The target is a bacterial protein containing a TipAS antibiotic-recognition domain. Its binding site is built mostly from helices, which present aromatic and aliphatic side chains alongside several charged ones. The binder is a nanobody, and every structure and change in binding described here comes from computation rather than experiment.

Target sequence: MSEHEEFKALKRQAIEENERAHGREARERYGDDAVDAANERLASLSQDEWGEKDRLEQAIKEQLRAAMVTGDPAGEPARELARMHARWIRLHWGEGRYSREAHRGLAQMYLADDRFRAYYDEAAGEGATEFLVAALESYLA

Starting nanobody: QVQLVESGGGLVQVGGSLRLSCVVSGSVSIVLSMGWYRQAPGKRREMVADIFFFGRTYYAGSVKGRFTISRDNAKKTSYLQMNNVKPEDTGVYYCRLRSFEDYWGQGTQVTVSS

Structure prediction before any mutation:
């Protein structure tokens, strides 16, 4: 499966998840046409606009900040964070090398190595790495 | 079995340049970082440069601005470009691959002469 096809699938999944989680409320508030137009806009984003590992990396950092506001590493914002992080790791390691066990090992390295820890603490503030690891442990359990 | 083989070491004049290469052979499922360490006679092994799988690089203060670490994932190779070398850069340079286990090369000698 090409990298382009993988990004299209990831994007489609993100749109479907958002629609499932928030679509009824948004449709009641803004109307079906407005929600459909917003979803179509998201779907039209090119692979180049989504397609770089850097874009997913930044989206993860934004989601981490949002999930931290909830204080709940087992809540839906934290579960979405973990899903995005798993996808990002698959892009780096390759689909065939990814496993839940390896991802849990990486999570522990983020806590154990100051340079790994600094990566997310610098991006999302003190405690960010601990929150991410808690979210990953909950999601990968 | 994973092996790391360094090359490119040798004699270089002060102010000169040298490029070290480290080729990884064997299967490593997970690469967390690749790095270069060095050891001068009578001293402890020290980190020179490290490149993490997410792209961030780290350098010892003594080499920052003079050395550059890079990697080529397709060739399973890490490089250390050494510019404006100084006598203090003399030592054995070791390649390191961090996975959930650590892998080290056998080392390559770099000698800086005036």

Numbering runs sequentially along each chain and follows no antibody scheme. Each round mutates the current lead, which is at first the starting nanobody.

## Round 1: L32I/F54M

L32I/F54M ranks lower than the starting design and is dropped. In the binder, L32 of CDR1 rests on target M109, and F54 of CDR2 lies against target W88, F116 and Y119. The variant cannot be placed reliably. Both replacements are hydrophobic, so the cost may lie in shape: a shifted branch, or a flexible chain replacing a flat ring.

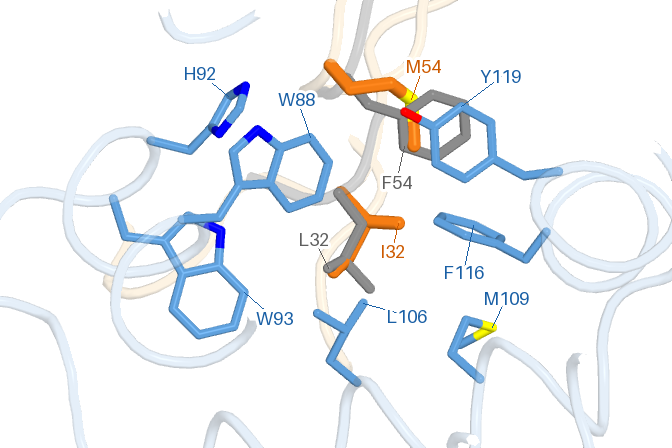
F54M and L32I overlaid on the earlier pose, with old side chains gray, new ones orange and target residues, including W88, M109 and Y119, blue. The close-ups each come from a single predicted structure, whose polar contacts are dashed; some don't hold up in repeat predictions, and the text doesn't count them.

## Round 2: F53I/F100W

With F53I/F100W, predicted affinity is far lower. Binder F53 sits among target W88, I89, H92, L106 and F116, while F100 in CDR3 covers target A102 and G105. No dependable complex emerges. Isoleucine may underfill the first site, or tryptophan may crowd the second.

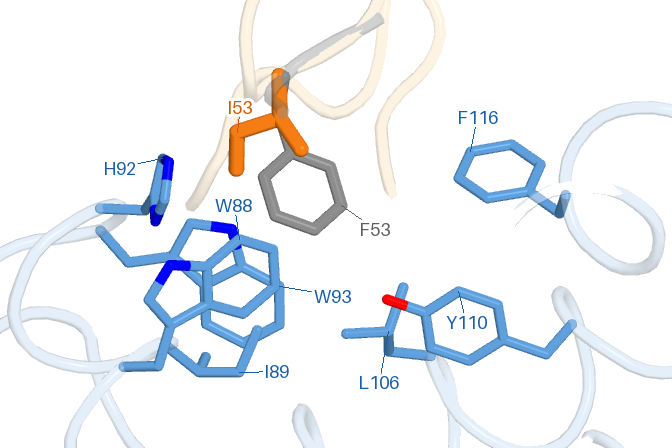
F53I overlaid on the earlier pose, among target W88, I89, H92 and L106.

## Round 3: R56L/Y58W/R98M

R56L/Y58W/R98M ranks higher and becomes the current lead. In CDR3, binder R98 forms a salt bridge with target D113 but lies close to the like charge of target R115. M98 exchanges both for nonpolar contact with target M109 and F116, plausibly a better match.

In CDR2, L56 stays against target Y119 while giving up the salt bridge to target E122. Binder W58 loses tyrosine's hydrogen bond to the target R115 backbone and lies on R115 and A118. The binder also shifts: its F53 trades target F116 for W93, and its F54 reaches target H92. No single mutation can take the credit.

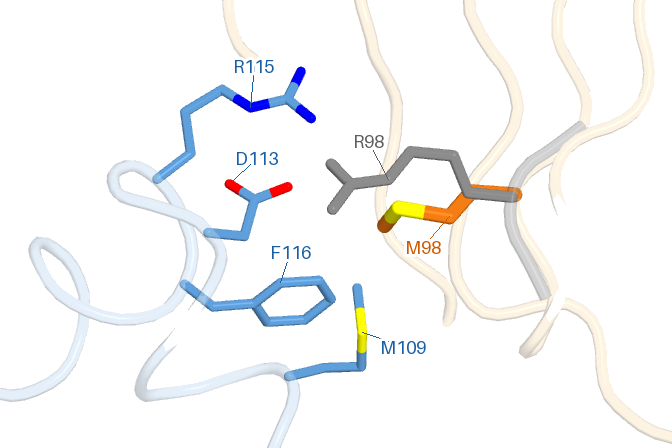
R98M beside target M109, D113, R115 and F116.

## Round 4: F52L/W58Y

F52L/W58Y leaves computed binding essentially unchanged, so the current lead stays. Binder L52 meets target R115 and F116 as phenylalanine does, and Y58 recovers its backbone hydrogen bond while losing target A118. Nearby, binder S33 gains a hydrogen bond to target R115, binder D50 loses some packing there, and binder F53 regains target F116. A ring at position 52 seems dispensable, although the mutations could offset each other.

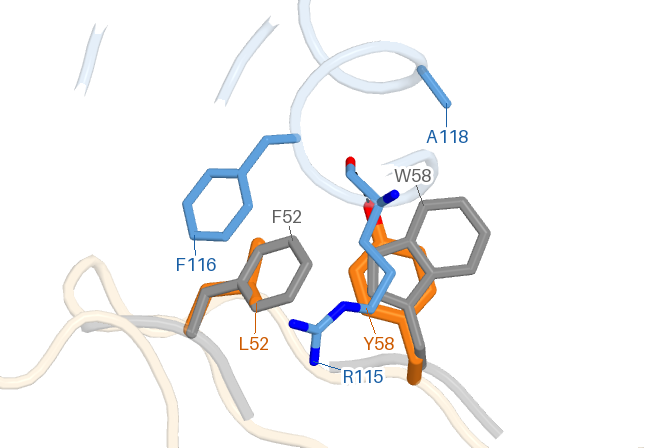
F52L and W58Y with target R115, F116 and A118.

## Round 5: F54W/W58Q

F54W/W58Q is predicted to stabilize the complex, and both mutations pass into the current lead. Binder W54 keeps the same target partners, W88, H92, F116 and Y119, and its larger ring may fill this aromatic pocket more fully. Binder Q58 only grazes target R115, suggesting that a ring is unnecessary there. Elsewhere, binder L32 reaches target F116, and binder D50 loses packing against target R115 but keeps their salt bridge. Neither mutation is tested alone.

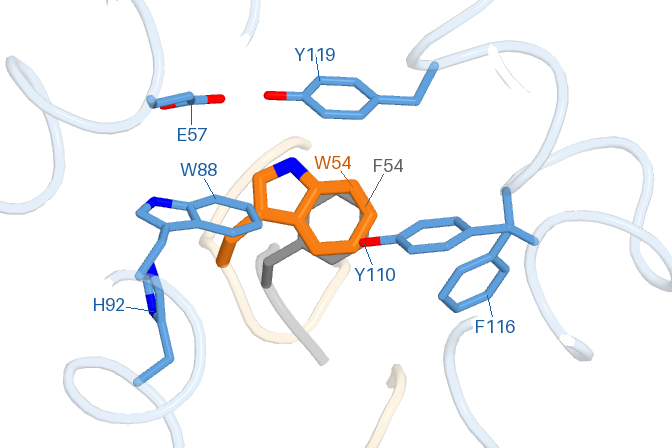
F54W among target W88, H92, F116 and Y119.

## Round 6: V28P/S33A/F52Y

Computed binding goes down sharply with V28P/S33A/F52Y. In the current lead, V28 brushes target R97, S33 hydrogen-bonds to target R115, and F52 lies against target R115 and F116. The variant's placement is uncertain, but alanine cannot make serine's side-chain hydrogen bond, tyrosine adds a hydroxyl needing a partner, and proline may distort CDR1.

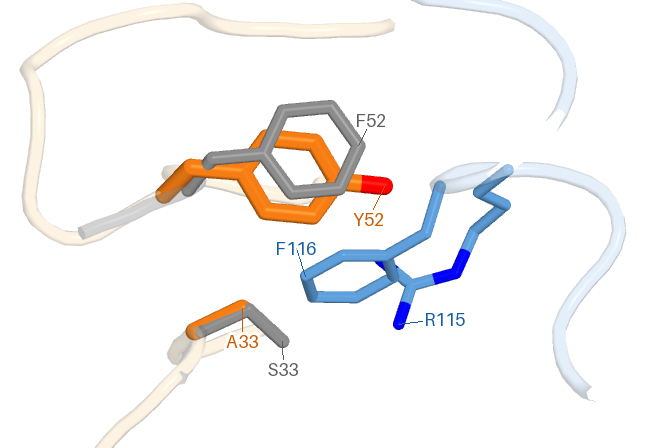
F52Y and S33A overlaid on the earlier pose, beside target R115 and F116.

## Round 7: I30L/D50T/W54M

I30L/D50T/W54M underperforms badly in silico. The current lead sets I30 against target W93 and R97, pairs D50 with target R115, and holds W54 in the aromatic pocket. No reliable geometry is found for the variant. Losing the salt bridge and losing the ring are both plausible costs, the latter consistent with round 1.

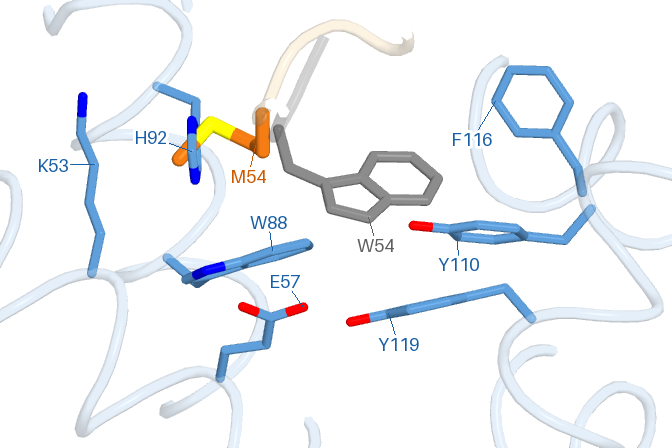
W54M overlaid on the earlier pose, among target W88, H92, F116 and Y119.

## Round 8: S33E/D50S/F53Y

S33E/D50S/F53Y ranks far lower. Binder S33 and D50 both engage target R115, and moving the acid from position 50 to 33 may spoil that arrangement. Binder Y53 brings a hydroxyl to the largely nonpolar patch of target I89, H92, W93 and L106. Without a trustworthy model, either explanation remains tentative.

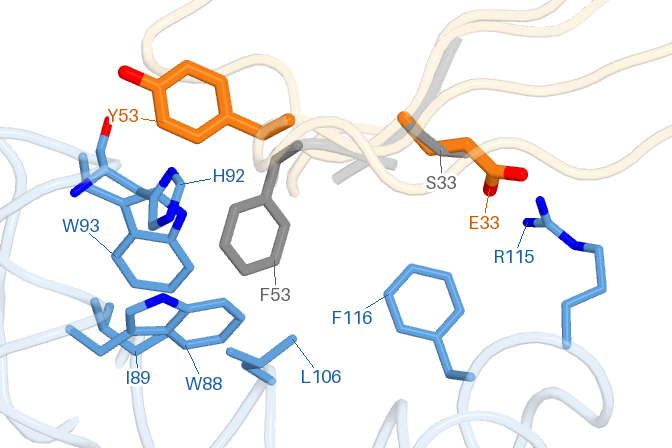
F53Y and S33E overlaid on the earlier pose, near target H92, W93 and R115.

## Round 9: S29P/L32E

S29P/L32E is predicted to destabilize the complex severely. The backbone of binder S29 hydrogen-bonds to target R97, and binder L32 nestles against target M109 and F116. The new contacts are unresolved. Proline could redirect that backbone, while glutamate would be costly to strip of water on a hydrophobic surface.

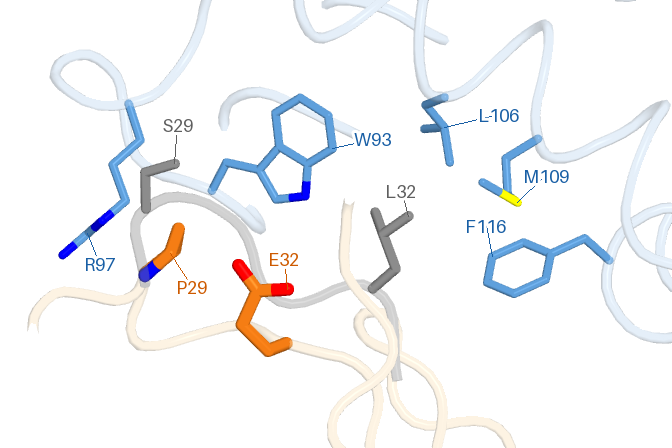
L32E and S29P overlaid on the earlier pose, near target R97, M109 and F116.

## Round 10: L32F/F53Q

Predicted affinity is much lower for L32F/F53Q. Both binder positions normally cover hydrophobic target surface, L32 at M109 and F53 around I89 and L106. The variant finds no convincing fit. Phenylalanine may be too bulky for leucine's place, and glutamine replaces a broad nonpolar face with an amide.

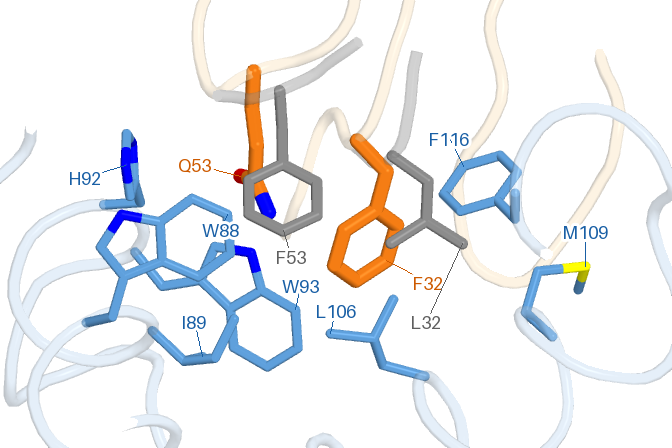
F53Q and L32F overlaid on the earlier pose, near target I89, L106 and M109.

## Round 11: L32K/I51V/F53W

L32K/I51V/F53W ranks far below the current lead. Binder I51 makes no lasting target contact, so suspicion falls on the other positions, though the variant cannot be positioned with confidence. Lysine would bring charge to target M109 and F116, and tryptophan may overfill the space by target H92, W93 and L106.

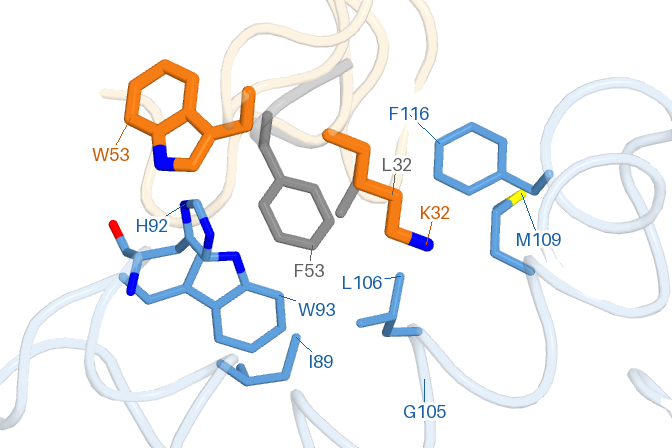
F53W and L32K overlaid on the earlier pose, near target W93, L106 and M109.

## Round 12: I30V/L56Y

For I30V/L56Y, computed binding goes down steeply. The binder shifts, and its shorter V30 still touches target W93 but no longer R97. Binder Y56 meets target Y119 just as leucine does, gaining no new partner. These modest differences do not fully explain so large a drop.

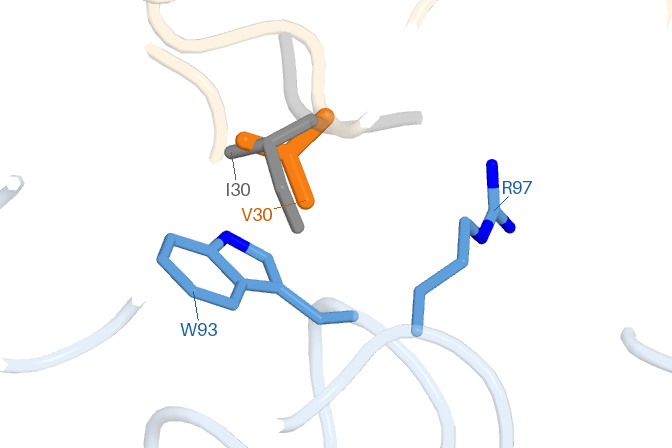
I30V beside target W93 and R97, with the old binder overlaid on the new pose.

## Round 13: W54F/M98F

W54F/M98F strongly underperforms the current lead in silico. Binder W54 occupies the aromatic pocket, and M98 fits against target M109, D113 and F116. The variant has no well-defined placement. Because earlier leads accommodate F54, a rigid ring in place of flexible M98 is the likelier disruption, though shrinking W54 may contribute.

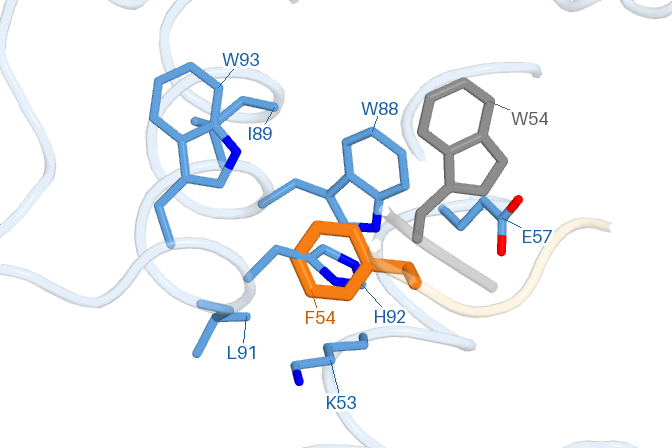
W54F overlaid on the earlier pose, near target E57, W88 and H92.

## Round 14: S33F/D50T/F53L

A large destabilization is predicted for S33F/D50T/F53L. The binder gives up the serine hydroxyl and aspartate charge that hold target R115, along with the ring facing target H92 and W93. Any of these losses could matter, and the modelled complex is too uncertain to separate them.

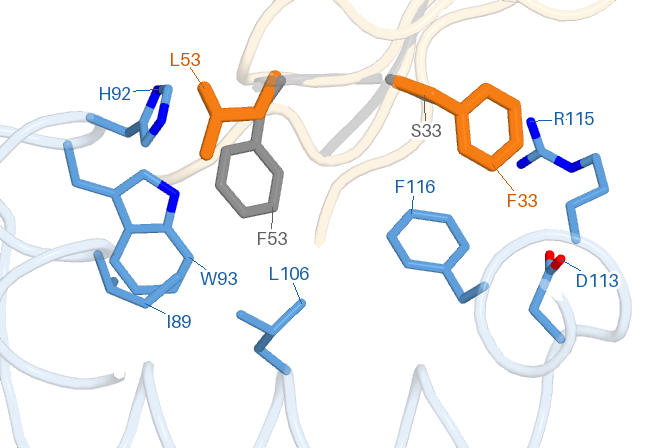
F53L and S33F overlaid on the earlier pose, near target H92, W93 and R115.

## Round 15: F53I/G55V

F53I/G55V has far lower predicted affinity. As in round 2, isoleucine replaces the binder ring beside target I89 and H92, and no credible arrangement results. Binder G55 has no persistent target partner, but glycine permits backbone angles that valine resists, so it may help shape the CDR2 turn.

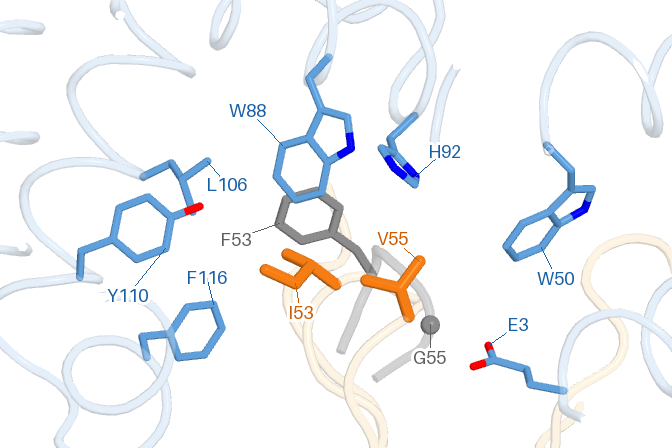
F53I and G55V overlaid on the earlier pose, near target W88, H92 and L106.

## Round 16: S29R/I30S/L32E

S29R/I30S/L32E ranks much lower. This stretch of CDR1 normally runs across target W93, R97, M109 and F116, and its new position is unclear. Serine and glutamate remove hydrophobic surface, the probable cost, while binder R29 could also repel target R97.

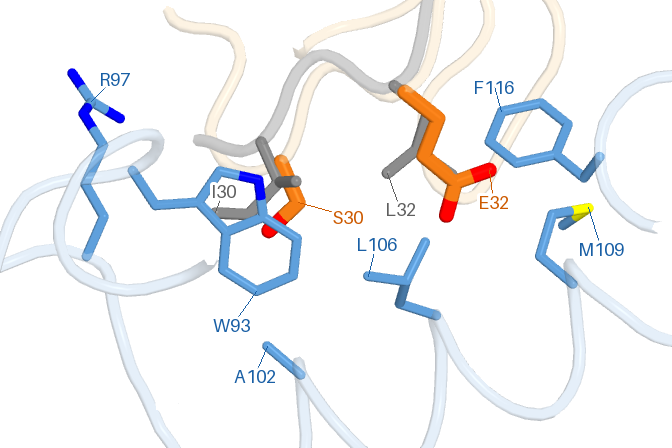
L32E and I30S overlaid on the earlier pose, near target W93, R97 and M109.

## Round 17: I30F/I51H/F53Q

With I30F/I51H/F53Q, computed binding falls a long way. Binder I30 and F53 both touch target W93, so enlarging one and making the other polar may disturb a shared patch. Histidine at binder position 51 could unsettle CDR2 from within. No reliable structure is available to check these inferences.

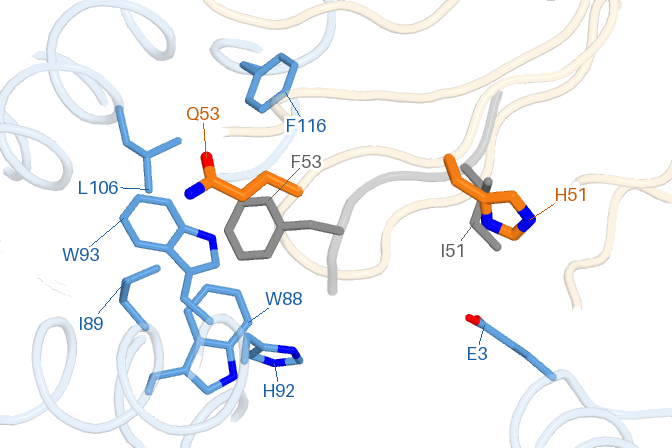
F53Q and I51H overlaid on the earlier pose, near target I89, H92 and W93.

## Round 18: S29V/L32I

S29V/L32I underperforms in silico by a wide margin. Binder V29 only skims target R97, and the backbone hydrogen bond disappears. Yet binder I32 retains target M109 and F116 and adds L106, while binder V28, Q58 and F100 gain contact with target R97, R115 and M109, respectively. The lost hydrogen bond may matter, as may isoleucine's shape, also present in round 1, but the contacts account poorly for the size of the loss.

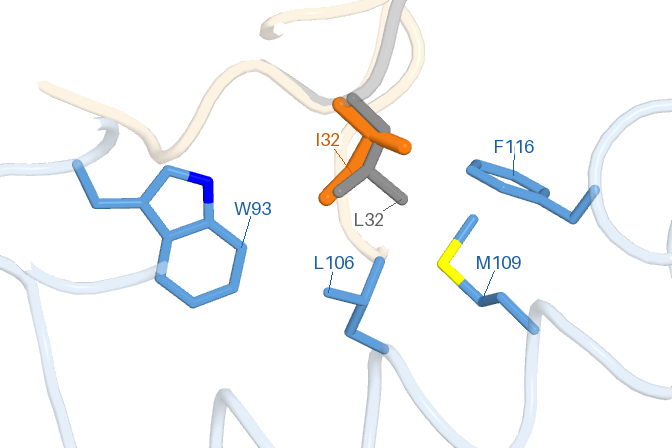
L32I among target W93, L106, M109 and F116.

## What the target wants from a binder

The best design is the lead from round 5, which differs from the start by F54W/R56L/Y58Q/R98M. Its predicted affinity is far higher than that of the starting nanobody, and its interface is modelled with moderate confidence.

Final sequence: QVQLVESGGGLVQVGGSLRLSCVVSGSVSIVLSMGWYRQAPGKRREMVADIFFWGLTQYAGSVKGRFTISRDNAKKTSYLQMNNVKPEDTGVYYCRLMSFEDYWGQGTQVTVSS

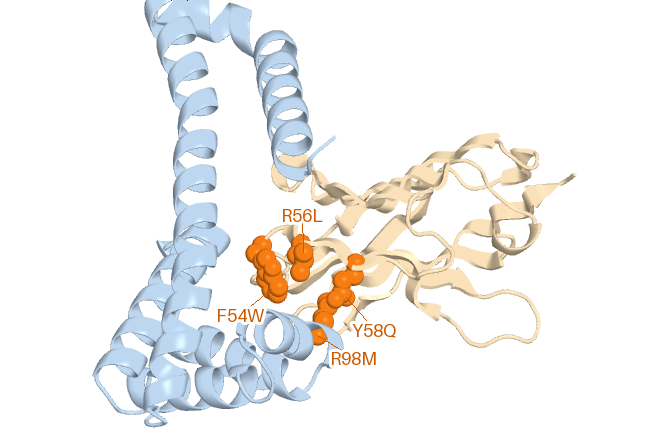
The final complex, with the target pale blue, the binder pale orange and side chains that differ from the start as orange spheres.

The predictions favor an aromatic CDR2 tip: phenylalanine at binder position 53 against target I89, H92, W93 and L106, and tryptophan at 54 against target W88, H92, F116 and Y119. Around it they favor hydrophobic side chains of particular shapes, with binder I30 on target W93, binder L32 and M98 on target M109 and F116, binder L56 on target Y119, and binder F100 over target A102 and G105. Binder position 52 appears to accept phenylalanine or leucine, and position 58 is more permissive.

The preferred polar contacts address the target's arginines, with binder S33 and D50 holding R115 and the backbone of binder S29 holding R97. Because the mutations come in groups, the cautions are inferences. The predictions argue against charge or altered shape at binder position 32, any tested replacement of F53, methionine at 54, arginine or phenylalanine at 98, proline at 28 or 29, and removal of the polar partners of target R115.